A lone aspartate closes a run of helical glutamates at this site on the HicB-like antitoxin of toxin-antitoxin system domain-containing protein. Alongside lie strands that mix hydrophobic and polar side chains. The binder is an antibody Fv.

Target sequence: MENKTFTAVIHREDNLFVAECPEVGTISQGASIDEALENLKEATELYLEDFPMPQTGKPFITTFDTVSHG

Starting design: VH: EVQLVESGGGLVQPGGSLRLSCAASGFTFSRYHMNWVRQAPGKGLEWVGQIQSERYGYTTHYAESVKGRFTISRDDSKNSLYLQMNSLKTEDTAVYYCARDVYPYDPLAYWGQGTTVTVSS VL: DIVMTQTPLSLSVTPGQPASISCKSSQSVLKLGTHNFLNWVLQKPGQSPQRLIYESSKRDSGVPDRFSGSGSGTDFTLKISRVEAEDVGVYYCMQFLNLATFGQGTKLEIK

All structures and binding outcomes here are computed, and none has been checked by experiment. Each design makes one swap in the template, the best design so far. The prefixes H: and L: mark the binder's heavy and light chains, target residues have no prefix, and numbering runs sequentially along each chain.

## Design 1: H:A109

Consider A to K at position H:109, where the CDR-H3 alanine has no stable contact with the target. Does it raise, lower, or preserve predicted binding?

Result: It lowers it. The variant cannot be placed reliably on the target, so contacts offer no explanation. A long, charged side chain may fit poorly at the base of this loop.

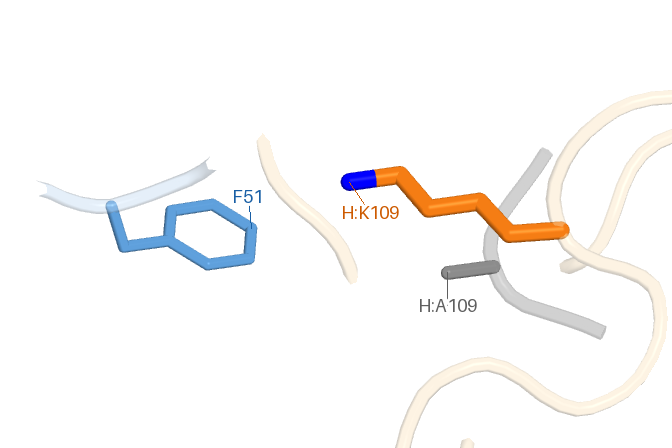
A to K at position H:109 near target F51, with the old side chain gray, the new one orange and the target's residues blue. The close-ups each come from a single predicted structure, whose polar contacts are dashed; the text counts only contacts that most of the models share.

## Design 2: L:E55

In CDR-L2, L:E55 only grazes target G25. Does predicted binding survive E to D at position L:55 intact?

Result: Yes, intact, and the template stays as it is. The shorter aspartate makes no lasting contact, while L:F37 comes to rest on target I27. The glutamate's extra reach probably contributes little.

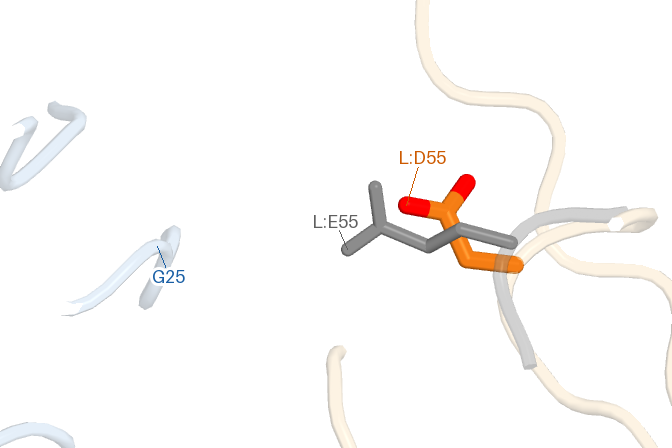
E to D at position L:55, with target G25.

## Design 3: H:Y56

H:Y56 in CDR-H2 brushes target N39. Is the variant with Y to T at position H:56 predicted to be a stronger binder?

Result: No, it is predicted to be weaker, and its placement is uncertain. So light a contact hardly explains the loss. Perhaps the aromatic ring supports the loop in a way that threonine cannot.

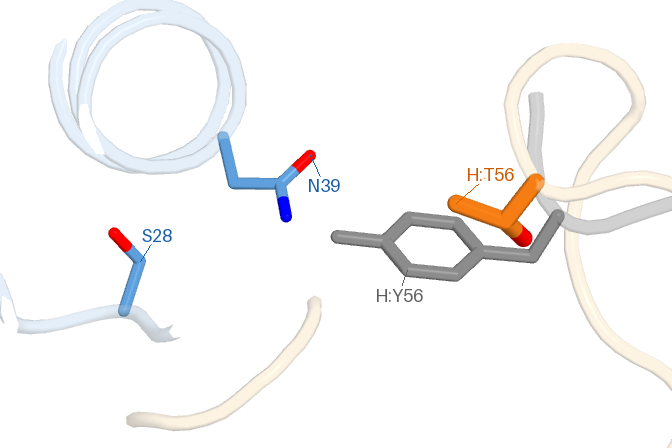
Y to T at position H:56, with target S28 and N39.

## Design 4: H:P104

H:P104 in CDR-H3 sits against target I27. How would you summarise the binding consequence of P to K at position H:104?

Result: Reduced predicted binding, with no dependable model of the complex. Proline restricts the backbone and offers a compact nonpolar surface, and a flexible, charged lysine probably gives up both advantages.

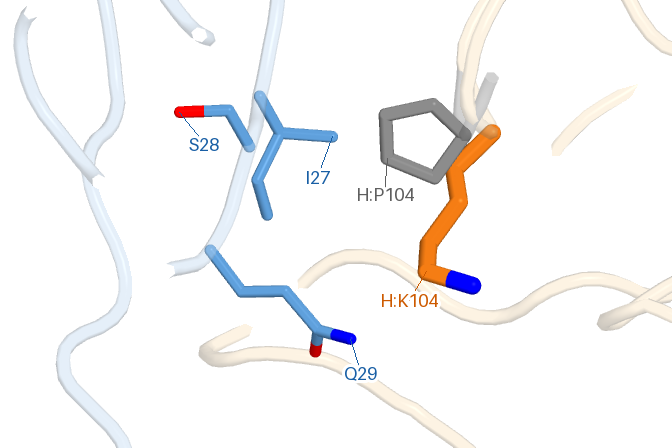
P to K at position H:104, with target I27, S28 and Q29.

## Design 5: H:T28

H:T28 in CDR-H1 hydrogen bonds to target E49. A quick check on T to V at position H:28: gain, loss, or wash?

Result: A predicted loss, and the binding geometry is unresolved. Valine has nearly the shape of threonine but lacks its hydroxyl, which points to the hydrogen bond as the useful feature.

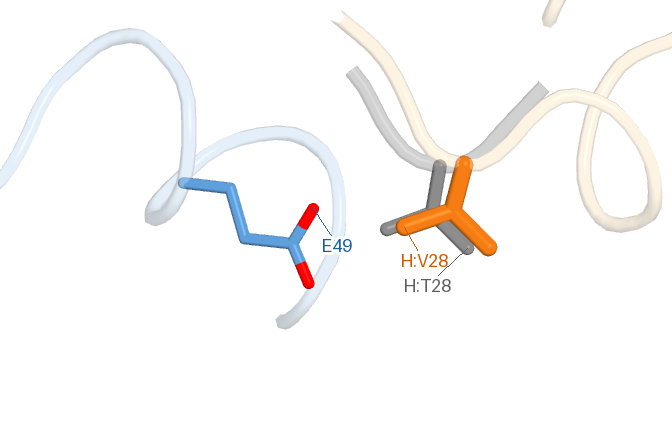
T to V at position H:28, with target E49.

## Design 6: H:R31

Consider R to M at position H:31. This CDR-H1 arginine forms salt bridges with target E42 and E45 and leans on L46. Does the swap raise, lower, or preserve predicted binding?

Result: It lowers it, and no trustworthy arrangement emerges. Methionine keeps a long nonpolar chain, so the likely cost is the missing positive charge opposite the acidic helix.

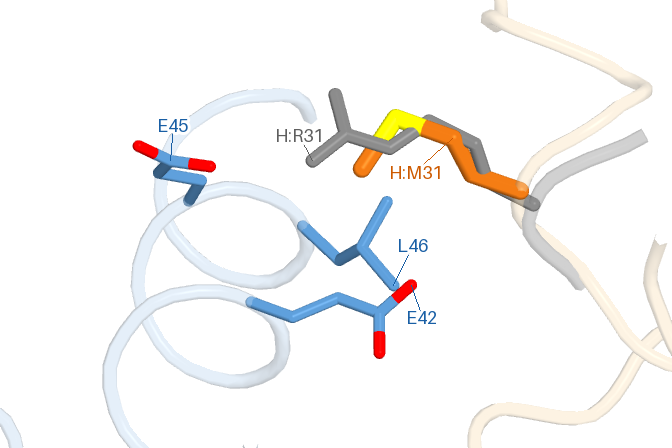
R to M at position H:31, with target E42, E45 and L46.

## Design 7: L:G33

The backbone of L:G33 in CDR-L1 hydrogen bonds to target E13. Does predicted binding survive G to L at position L:33 intact?

Result: No, it weakens, and the variant's contacts cannot be assigned with confidence. Leucine may crowd the target's strands or disfavor a backbone turn that glycine adopts easily.

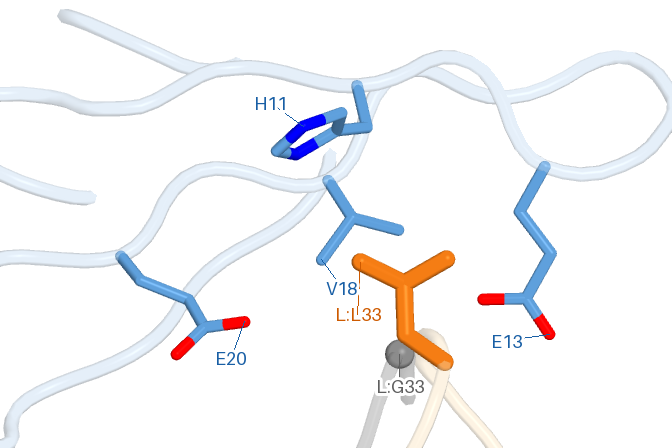
G to L at position L:33, with target H11, E13, V18 and E20.

## Design 8: H:R100

H:R100 in CDR-H3 forms a salt bridge with target D50, the helical aspartate. Does R to Y at position H:100 make a stronger binder?

Result: No, it is predicted to be far weaker, with no reliable placement. Tyrosine is large and can donate a hydrogen bond, but it cannot balance the aspartate's charge, which probably explains the drop.

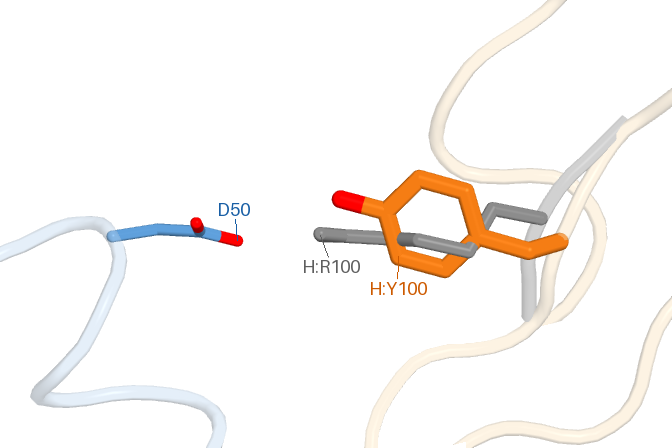
R to Y at position H:100, laid onto the template's pose, with target D50.

## Design 9: H:Y103

H:Y103 in CDR-H3 lies against target Q29 and hydrogen bonds to it. What is the binding consequence of Y to P at position H:103?

Result: Predicted binding is about unaltered, and the swap is not kept. Proline only skims target I27, and H:Y105 leaves target T26. The contacts do not explain this tolerance, though a stiffer loop might offset the losses.

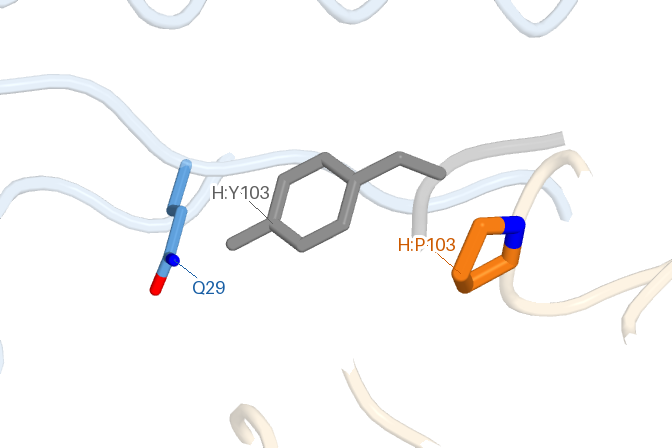
Y to P at position H:103, with target Q29.

## Design 10: L:H35

L:H35 in CDR-L1 hydrogen bonds to target E20 and rests on I27. Is H to R at position L:35 a gain, a loss, or a wash?

Result: A predicted gain, and this design becomes the template. Arginine keeps the I27 contact, forms a salt bridge with E20 and hydrogen bonds to the backbone of target G25. L:F37 also settles against I27. Histidine is usually neutral, so arginine's charge and reach probably suit this acidic spot better.

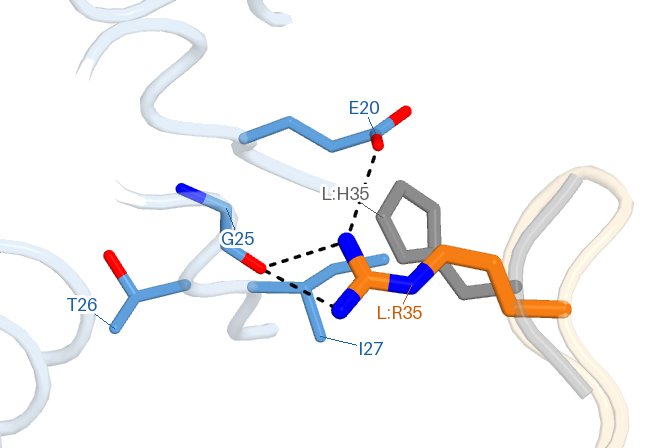
H to R at position L:35, with target E20, G25, T26 and I27.

## Design 11: H:R100

Consider R to N at position H:100, where the template's arginine still pairs with target D50. Does it raise, lower, or preserve predicted binding?

Result: It lowers it sharply, leaving no credible model of the complex. A small amide and a large aromatic both fare badly here, suggesting that hydrogen bonding ability cannot replace a long, positive side chain.

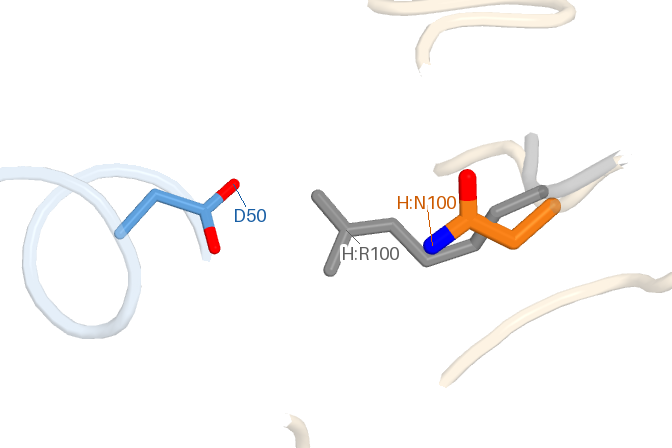
R to N at position H:100, laid onto the template's pose, with target D50.

## Design 12: H:H33

H:H33 in CDR-H1 has no persistent contact with the target. Does predicted binding survive H to F at position H:33 intact?

Result: Yes, and it improves, so the swap joins the template. Phenylalanine makes no persistent contact either. Elsewhere, H:R55 gains a salt bridge with target E38, H:Y56 packs against N39, and H:P104 regains its contact with I27. The benefit seems indirect, perhaps because a more hydrophobic ring helps seat the neighboring loops.

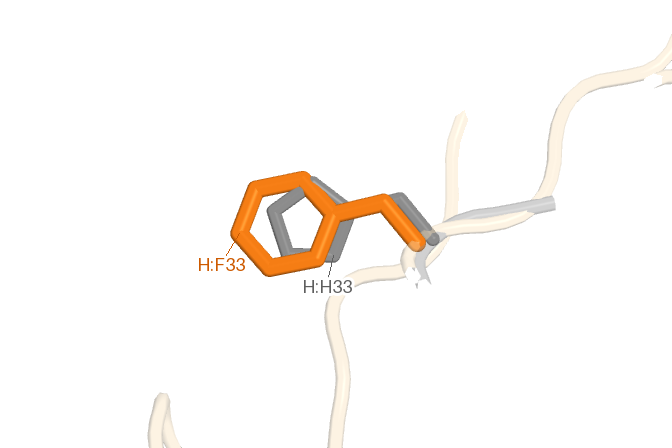
H to F at position H:33, with no target residue close enough to draw.

## Design 13: H:P104

H:P104 now lies against target I27 and S28. Is the variant with P to S at position H:104 a stronger binder?

Result: No, it is predicted to be weaker. Serine makes only glancing contact with target I27 and A43, and H:Y105 loses its hydrogen bonds to the backbone of A43 and Y47.

Other changes look favorable: L:L30 meets target Q29, L:L32 meets target H11, L:K31 pairs with target D14, and H:D106 no longer sits near the like charge of D50. Apparently these do not compensate. As with lysine, losing proline's rigidity and packing is the likely cost.

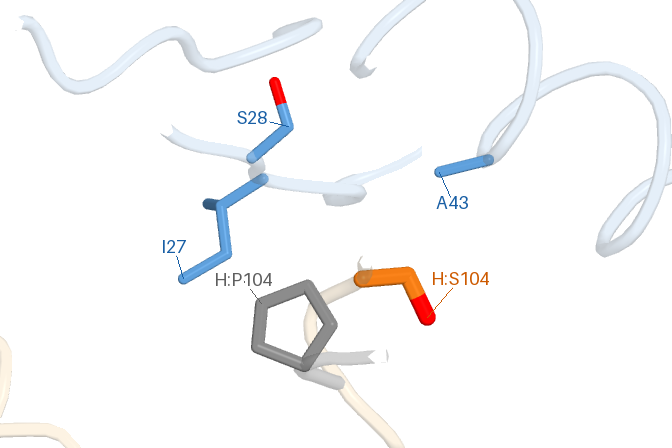
P to S at position H:104, with target I27, S28 and A43.

## Design 14: H:Y32

H:Y32 in CDR-H1 lies across target L46 and E49, hydrogen bonding to E49 and the backbone of L46. How would you summarise the binding consequence of Y to R at position H:32?

Result: Greatly enhanced predicted binding, and this design becomes the template. Arginine preserves the packing and backbone bond at L46 while forming salt bridges with target E49 and D50. It probably succeeds by doing much of tyrosine's job and adding a complementary charge.

Nearby, H:V102 gains packing against target Y47 and F51. H:R55 trades its salt bridge with target E38 for a bond to that residue's backbone, and H:Y56 lets go of N39.

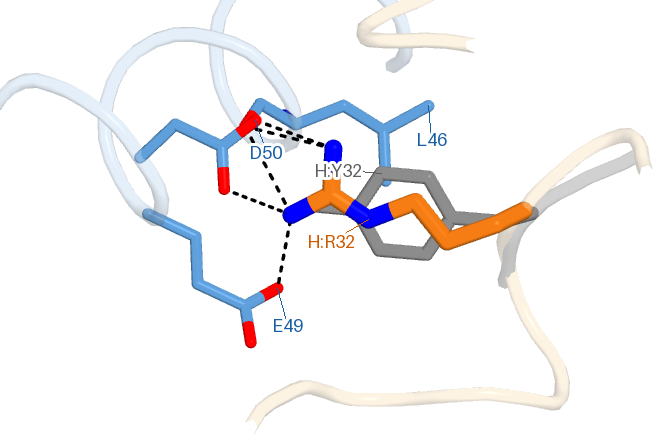
Y to R at position H:32, with target L46, E49 and D50.

## Design 15: H:R31

H:R31 still bridges to target E42 and E45 and touches L46. A quick check on R to K at position H:31: gain, loss, or wash?

Result: A predicted wash, so arginine stays. Lysine keeps the L46 contact without the salt bridges, while H:R55 gains packing on target N39 and loses its bond to the E38 backbone. Since methionine does worse here, positive charge near the helix may matter more than exact pairing.

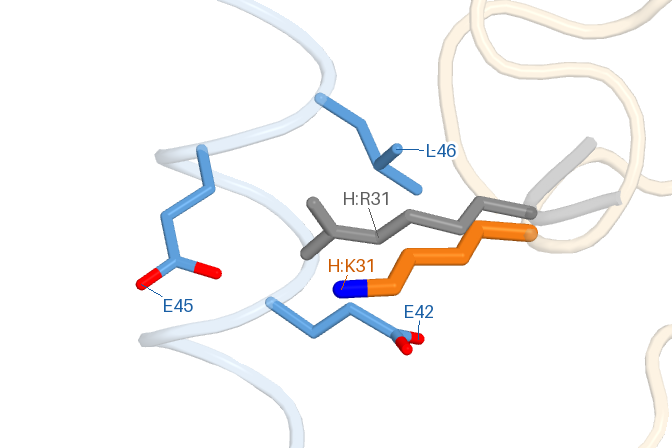
R to K at position H:31, with target E42, E45 and L46.

## Design 16: L:S56

Consider S to A at position L:56, a CDR-L2 residue with no regular partner on the target. Does it raise, lower, or preserve predicted binding?

Result: It preserves it, and the template is unchanged. Alanine finds no partner either, so the hydroxyl appears dispensable.

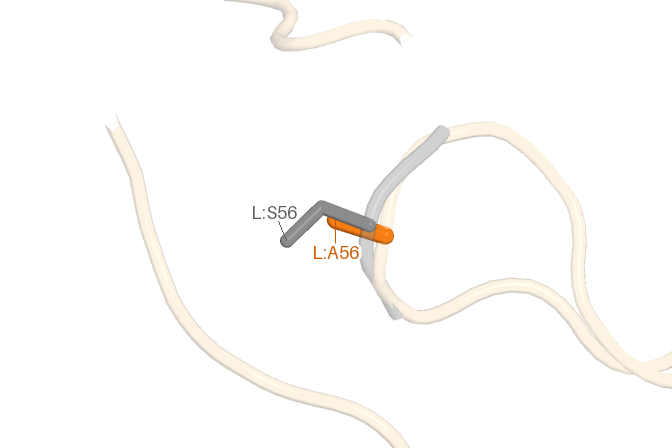
S to A at position L:56, with no target residue close enough to draw.

## Design 17: H:E54

H:E54 in CDR-H2 makes no sustained contact with the target. Does predicted binding survive E to K at position H:54 intact?

Result: Yes, intact, though the swap is not carried forward. Lysine also fails to engage the target. Even against an acidic surface, added positive charge seems to help only when suitably placed.

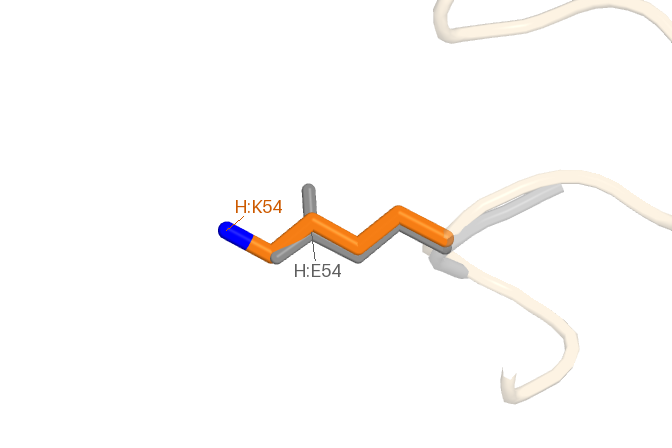
E to K at position H:54, with no target residue close enough to draw.

## What the target wants

The best design is design 14, which combines H to R at position L:35, H to F at position H:33 and Y to R at position H:32. It is predicted to bind far better than the start, and its interface is modelled with confidence.

Final design: VH: EVQLVESGGGLVQPGGSLRLSCAASGFTFSRRFMNWVRQAPGKGLEWVGQIQSERYGYTTHYAESVKGRFTISRDDSKNSLYLQMNSLKTEDTAVYYCARDVYPYDPLAYWGQGTTVTVSS VL: DIVMTQTPLSLSVTPGQPASISCKSSQSVLKLGTRNFLNWVLQKPGQSPQRLIYESSKRDSGVPDRFSGSGSGTDFTLKISRVEAEDVGVYYCMQFLNLATFGQGTKLEIK

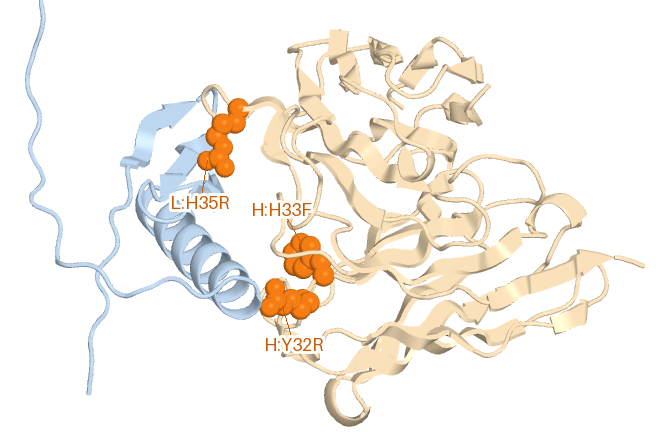
The whole final complex, with the target pale blue, the binder pale orange and the side chains that differ from the start as orange spheres.

Along the target's helix, the predictions favor long, positive side chains: H:R100 facing D50, H:R32 facing E49 and D50, and arginine or lysine at H:31 near E42 and E45. The hydroxyl of H:T28 adds a bond to E49, and H:R55, never swapped, engages E38, N39 and E42.

Along the strands, they favor L:R35 opposite E20 and glycine at L:33 beside E13, with L:L32 and L:F37 covering hydrophobic I27. CDR-H3 supplies more packing in the final model: H:V102 meets Y47 and F51, H:Y103 lies between strand and helix, and H:Y105 covers I27 through Q29. The tolerance for proline at H:103 comes from a different loop arrangement and may not carry over. H:P104, H:F33 and H:Y56 are also favored, possibly for shaping the loops.

The predictions argue against neutral replacements at H:100 or H:31, removing the hydroxyl at H:28, adding bulk at L:33, loosening the loop at H:104 and putting lysine at H:109. They favor adding positive charge where it can reach a target carboxylate while preserving the packing already there.